A binder for this ABM domain-containing protein faces a mixed surface: helices carrying both greasy side chains and arginines, beside a strand and a loop with polar backbone groups. The chemical problem is to cover the nonpolar parts without leaving charges or hydrogen-bonding groups unpaired. Here the binder is a nanobody, with residues numbered sequentially along each chain. All structures and binding effects below are computed, so however plausible, none is a measurement.

Target: MTIEYIRYVLVEHEPAALIAAYEQARVHLDMAPECLAYDLTQCDDEPNSLILRIEWTSGAAHMQGFRRGPHFPPFLAAIRAFIPEIAEMRHYRPRIVSGS

Starting nanobody: EVQLVESGGGLVQAGGSLRLFCAASGFISNRLTAAWLRQAPGKRREWVADINSYGSTNYADSVKDRFTISRDNAKNTVSLQMNSLKPEDTAIYFCARGLQPYPGLPTDDESDYFYWGQGTQVTVSS

## Round 1: F27R+T107W+Y115L

The starting nanobody is our first running best. Its F27, in CDR1, rests on target P84 and E85, while in CDR3, T107 grazes target M63 and Y115 leans on P84. Predicted binding with F27R+T107W+Y115L worsens. No reliable pose emerges, and the blame can't be divided among the edits.

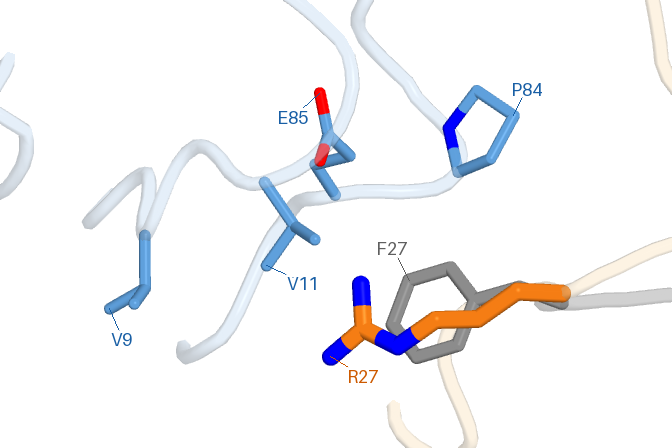
F27R near target P84 and E85, with the old side chain gray, the new one orange and target residues blue. Throughout, dashed lines are the polar contacts of just the one model drawn; the discussion ignores those that don't recur across predictions.

## Round 2: Q100G

Let's talk about Q100G. This CDR3 glutamine lies against target M89 and hydrogen-bonds to target R67 through its backbone. The edit is predicted to hurt binding. The pose is uncertain, but in this version of the loop, glycine may give up packing and rigidity without compensation.

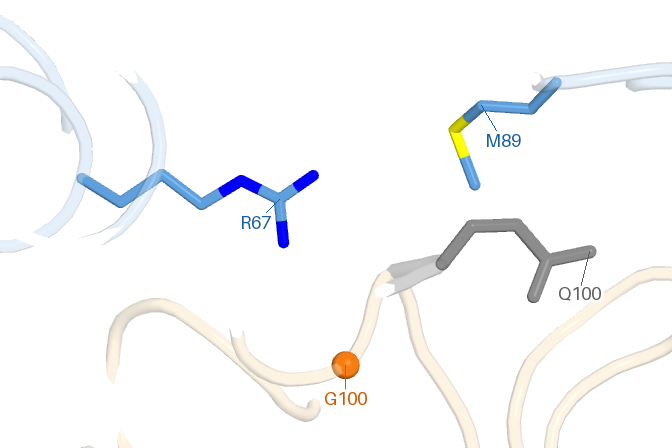
Q100G laid onto the earlier pose, with target R67 and M89.

## Round 3: P101T

P101 in CDR3 only brushes target M63 and H91. Computed affinity following P101T turns out about unchanged, so proline stays. Threonine still skims M63. Binder Q100 and Y102 gain hydrogen bonds to the target's M89 backbone and E4, respectively, while CDR1 loses contacts around target P84, so the shifts may cancel.

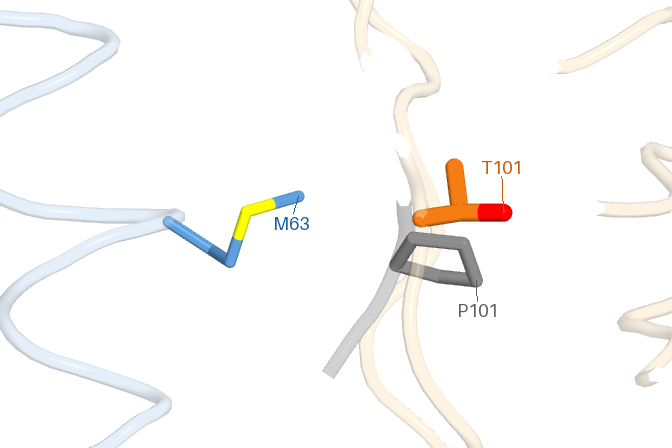
P101T beside target M63.

## Round 4: T107V

T107V swaps a hydroxyl for a methyl at the fringe of target M63. Modelled binding deteriorates versus the running best. Without a dependable pose, I can only suggest that valine sacrifices polarity while reaching no farther.

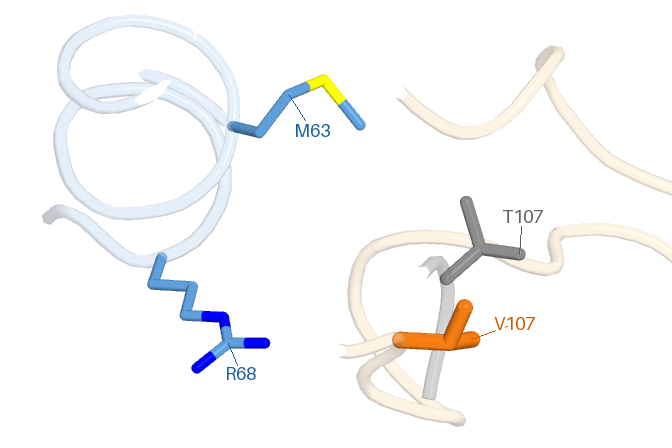
T107V with target M63 and R68.

## Round 5: Y102G

Y102 in CDR3 nestles among target T2, G59, M63 and H91. Predicted binding with Y102G worsens sharply. The variant can't be placed with confidence, but deleting the ring probably empties a space between the target's helix and strands.

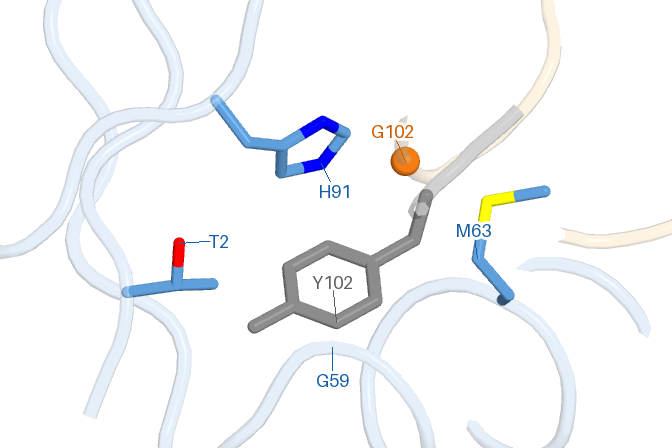
Y102G superimposed on the earlier pose, among target T2, G59, M63 and H91.

## Round 6: L99H

Consider L99H, at a CDR3 leucine that sits against target R67, F72 and M89. It hurts modelled binding. The new contacts are unresolved, though a polar imidazole plausibly suits these largely greasy neighbours less well than leucine.

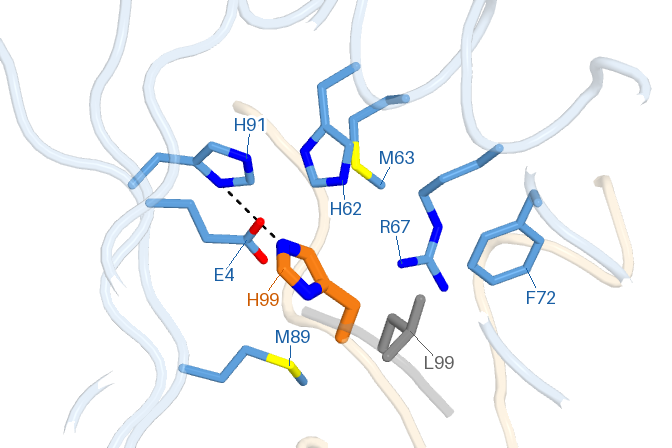
L99H among target residues including R67, F72 and M89.

## Round 7: R31S+L105D+F114Y

R31 in CDR1 touches target A87 and hydrogen-bonds to its backbone. In CDR3, L105 covers target A60 and M63, and F114 covers target F72, L76 and I83. Expected affinity following R31S+L105D+F114Y is about the same, and the set isn't kept.

S31 bonds to the target's I86 backbone, D105 retains M63, and Y114 lets go of I83. Binder Y115 gains a hydrogen bond to the backbone of target R80. Gains could be masking losses.

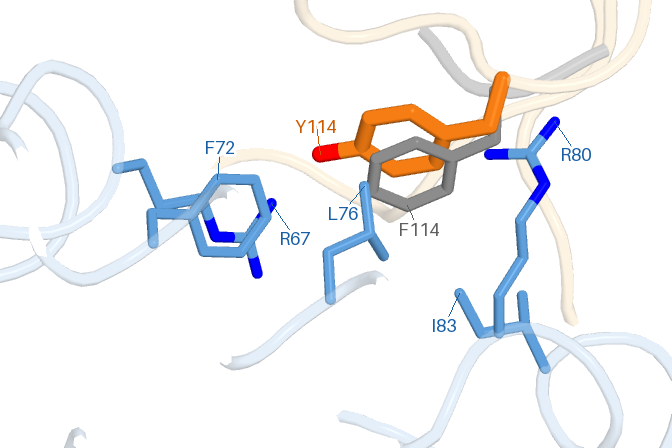
F114Y with target F72, L76, R80 and I83.

## Round 8: L105P

L105P replaces the leucine lying on the target's helix at A60 and M63. Predicted binding falls below the running best, with no trustworthy pose. Since aspartate is tolerated here alongside other edits, proline's backbone constraint may be the trouble.

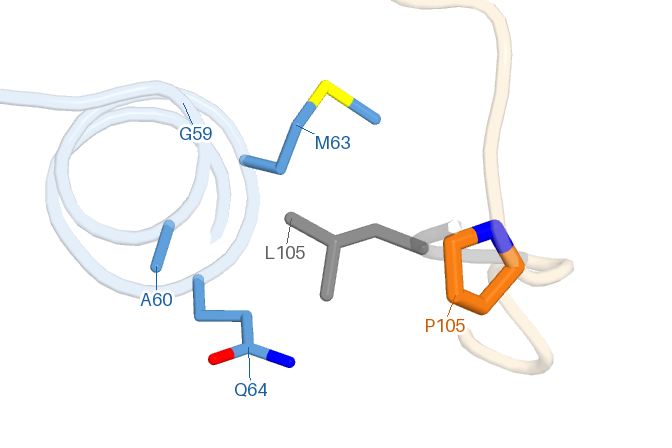
L105P laid onto the earlier pose, by target G59, A60, M63 and Q64.

## Round 9: L32V+Y54F+S111T

L32 in CDR1 meets target I83, Y54 in CDR2 rests on and hydrogen-bonds to target R90, and S111 in CDR3 skirts target R67, R68 and F72. Computed binding with L32V+Y54F+S111T worsens. No clear pose shows whether the shorter side chain, the missing hydroxyl or the added methyl is responsible.

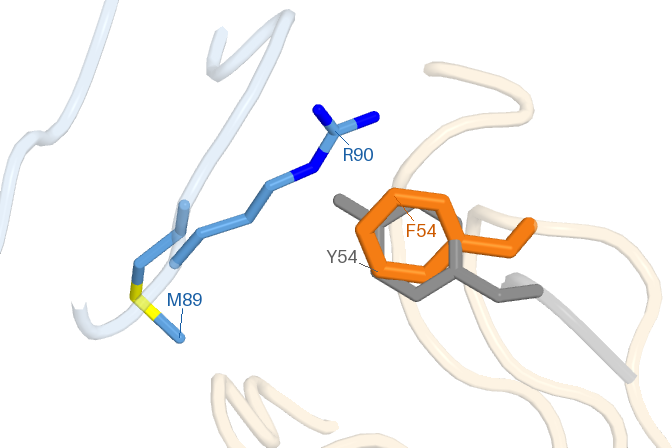
Y54F beside target M89 and R90.

## Round 10: D112E

Take D112E, which lengthens a CDR3 side chain that forms a salt bridge with target R68. It is expected to hurt binding. The pose is unsettled, but because the charge is preserved, I suspect the carboxylate's placement matters.

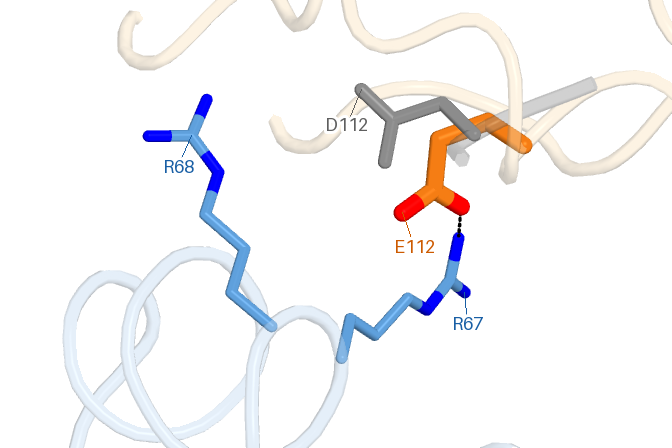
D112E with target R67 and R68.

## Round 11: Y102L

Y102L puts leucine where the binder's ring meets target T2, G59, M63 and H91. Predicted affinity turns out lower. There is no firm pose, but the loss is milder than with glycine, suggesting that aliphatic bulk partly substitutes for a flat ring.

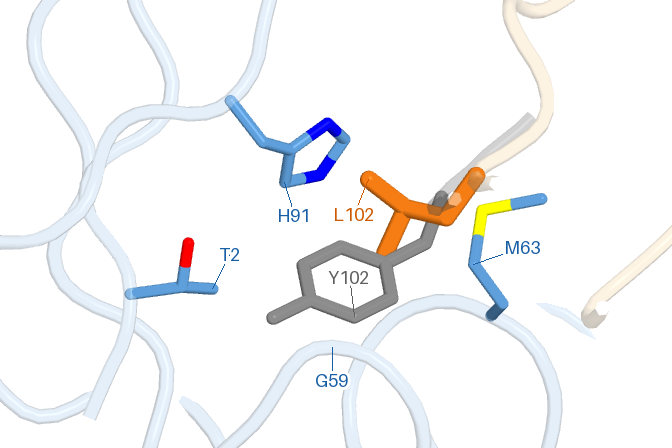
Y102L among target T2, G59, M63 and H91.

## Round 12: S29N+Y102E+F114E

S29 in CDR1 hydrogen-bonds to the target backbone at P84 and I86, while binder Y102 and F114 occupy the patches around target M63 and L76. With S29N+Y102E+F114E, modelled binding deteriorates severely, leaving no credible pose. Putting carboxylates on both nonpolar patches is a likely cause, though no edit is isolated.

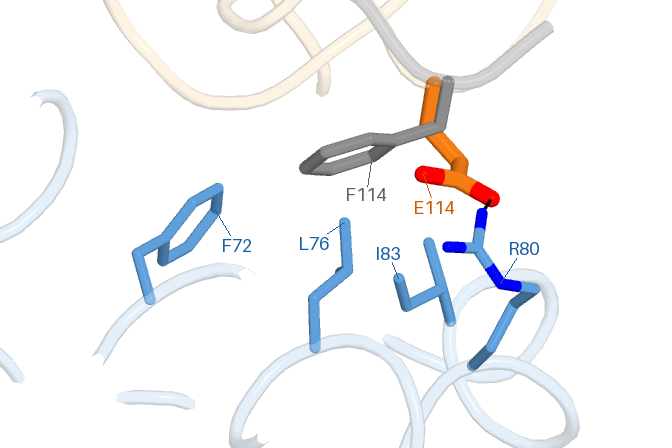
F114E near target F72, L76, R80 and I83.

## Round 13: T107M

Binder T107 makes only glancing contact with target M63. Predicted binding with T107M improves greatly, making this the running best.

Methionine itself just brushes target M63, R67 and R68. Elsewhere, binder D108 gains a salt bridge to R68, and F114 settles against target R80. A flexible, unbranched side chain may let CDR3 seat better than threonine or valine does. Its own light contacts don't explain so large a gain.

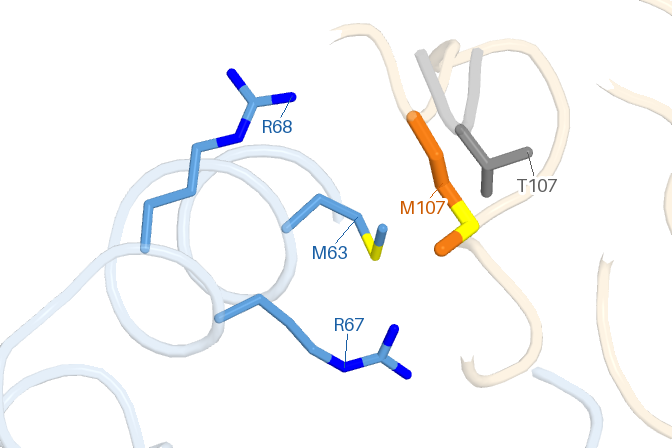
T107M with target M63, R67 and R68.

## Round 14: R31S

Let's look at R31S alone, where the binder's arginine now simply rests on target A87. It helps predicted binding and is carried forward with T107M. Serine tucks against target I86 and hydrogen-bonds to the A87 backbone, so a small polar residue seems to fit this strand more closely.

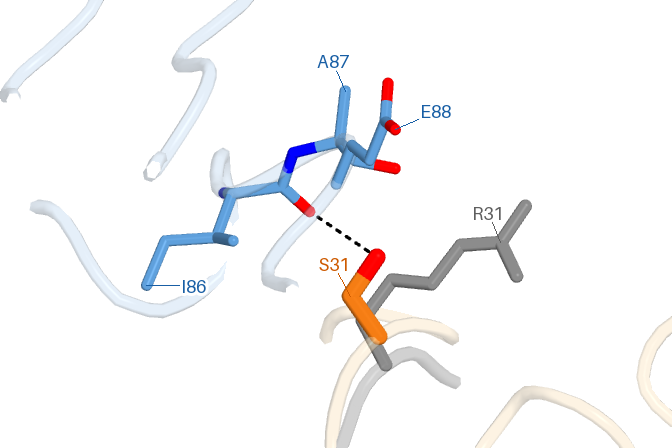
R31S alongside target I86, A87 and E88.

## Round 15: S29M

Binder S29 touches target P84 and bonds to the I86 backbone. Computed affinity following S29M is roughly unchanged, so serine stays. Methionine finds no lasting contact, and binder S31 loses its bond to target A87. The contacts don't explain why this costs so little.

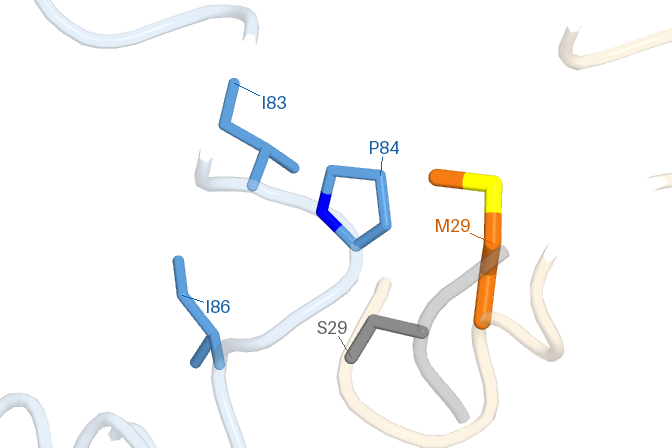
S29M near target I83, P84 and I86.

## Round 16: Q100G+P101S+Y102F

In CDR3, Q100 lies on target M89, P101 on M63, and Y102 among T2, G59, M63 and H91. With Q100G+P101S+Y102F, predicted binding improves over the running best, and all three edits are kept.

G100 retains the backbone bond to target R67, S101 adds one to H91, and F102 keeps tyrosine's neighbours. Binder S31 also picks up packing and a backbone partner at target E88. Since Q100G alone is unfavorable in round 2, context seems to matter, perhaps because the loop can now rearrange.

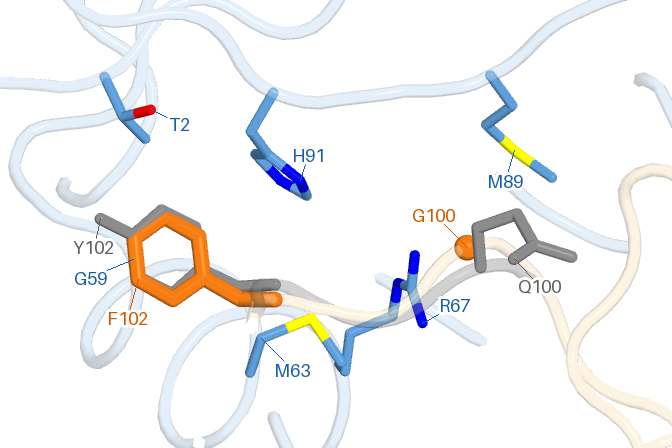
Y102F and Q100G with target T2, G59, M63, R67, M89 and H91.

## Round 17: L32F+G100L+F102Y

Binder L32 touches target I83, G100 bonds to target R67, and F102 sits between target M63 and H91. Modelled binding with L32F+G100L+F102Y worsens dramatically.

F32 now also reaches target I86 and M89, L100 contacts target E4, M89, R90 and H91, and Y102 keeps the ring's partners. Meanwhile, binder S29 shifts from target P84 and I86 to A87, and S31 loses its A87 bond. The added bulk may push CDR1 out of place.

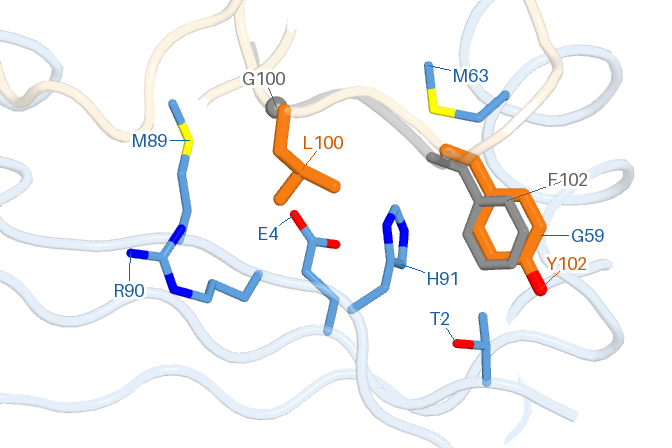
G100L and F102Y with target residues including E4, M63, M89, R90 and H91.

## Round 18: L99N

Consider L99N, with the binder's leucine surrounded by target R67, F72, I83 and M89. It is predicted to hurt binding. Asparagine hydrogen-bonds to R67 but abandons the hydrophobic neighbours. As with histidine, polarity appears a poor trade here.

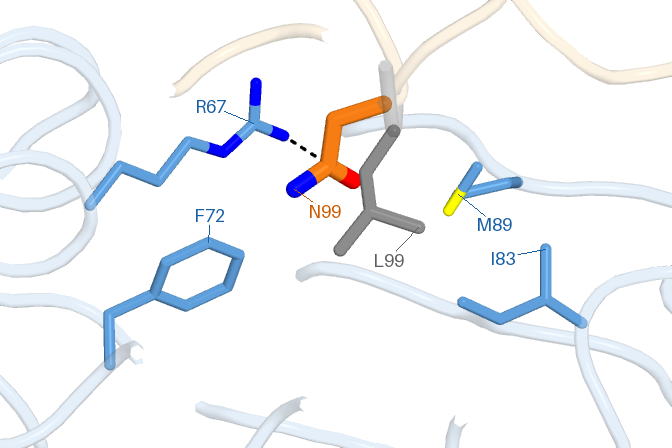
L99N among target R67, F72, I83 and M89.

## What the predictions favor

The overall best is the round 16 design, R31S+Q100G+P101S+Y102F+T107M, with far better predicted binding than the start.

Final nanobody: EVQLVESGGGLVQAGGSLRLFCAASGFISNSLTAAWLRQAPGKRREWVADINSYGSTNYADSVKDRFTISRDNAKNTVSLQMNSLKPEDTAIYFCARGLGSFPGLPMDDESDYFYWGQGTQVTVSS

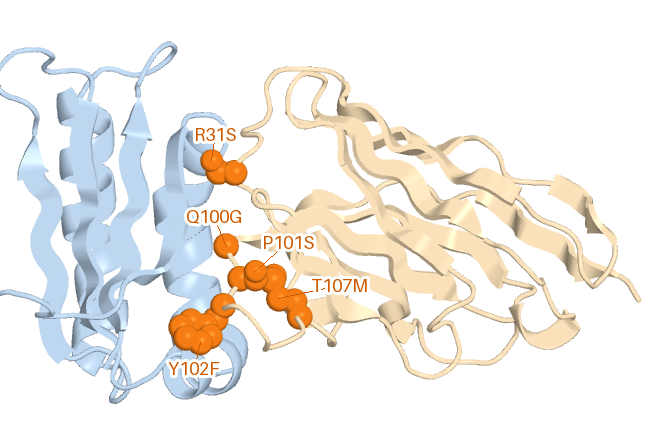
The whole final complex, with the target pale blue, the binder pale orange and side chains that differ from the start as orange spheres.

The predictions favor an interface carried mainly by CDR3. They prefer leucine at 99 against target F72, I83 and M89, and an aromatic ring at 102 between target M63 and H91. Binder F114 covers target L76 and I83, though it is never edited alone. Methionine at 107 gives the largest modelled gain, with aspartates at 108 and 112 pairing with target R68. Glycine at 100 is favored only as part of the set with S101 and F102.

In CDR1, the predictions favor a small hydrogen-bonding residue at 31, facing the target backbone at A87 and E88. They argue against polar residues at binder position 99, losing the ring at 102, proline at 105, valine at 107, a longer acid at 112, and combined bulk at 32 and 100, even when that bulk touches more of the target.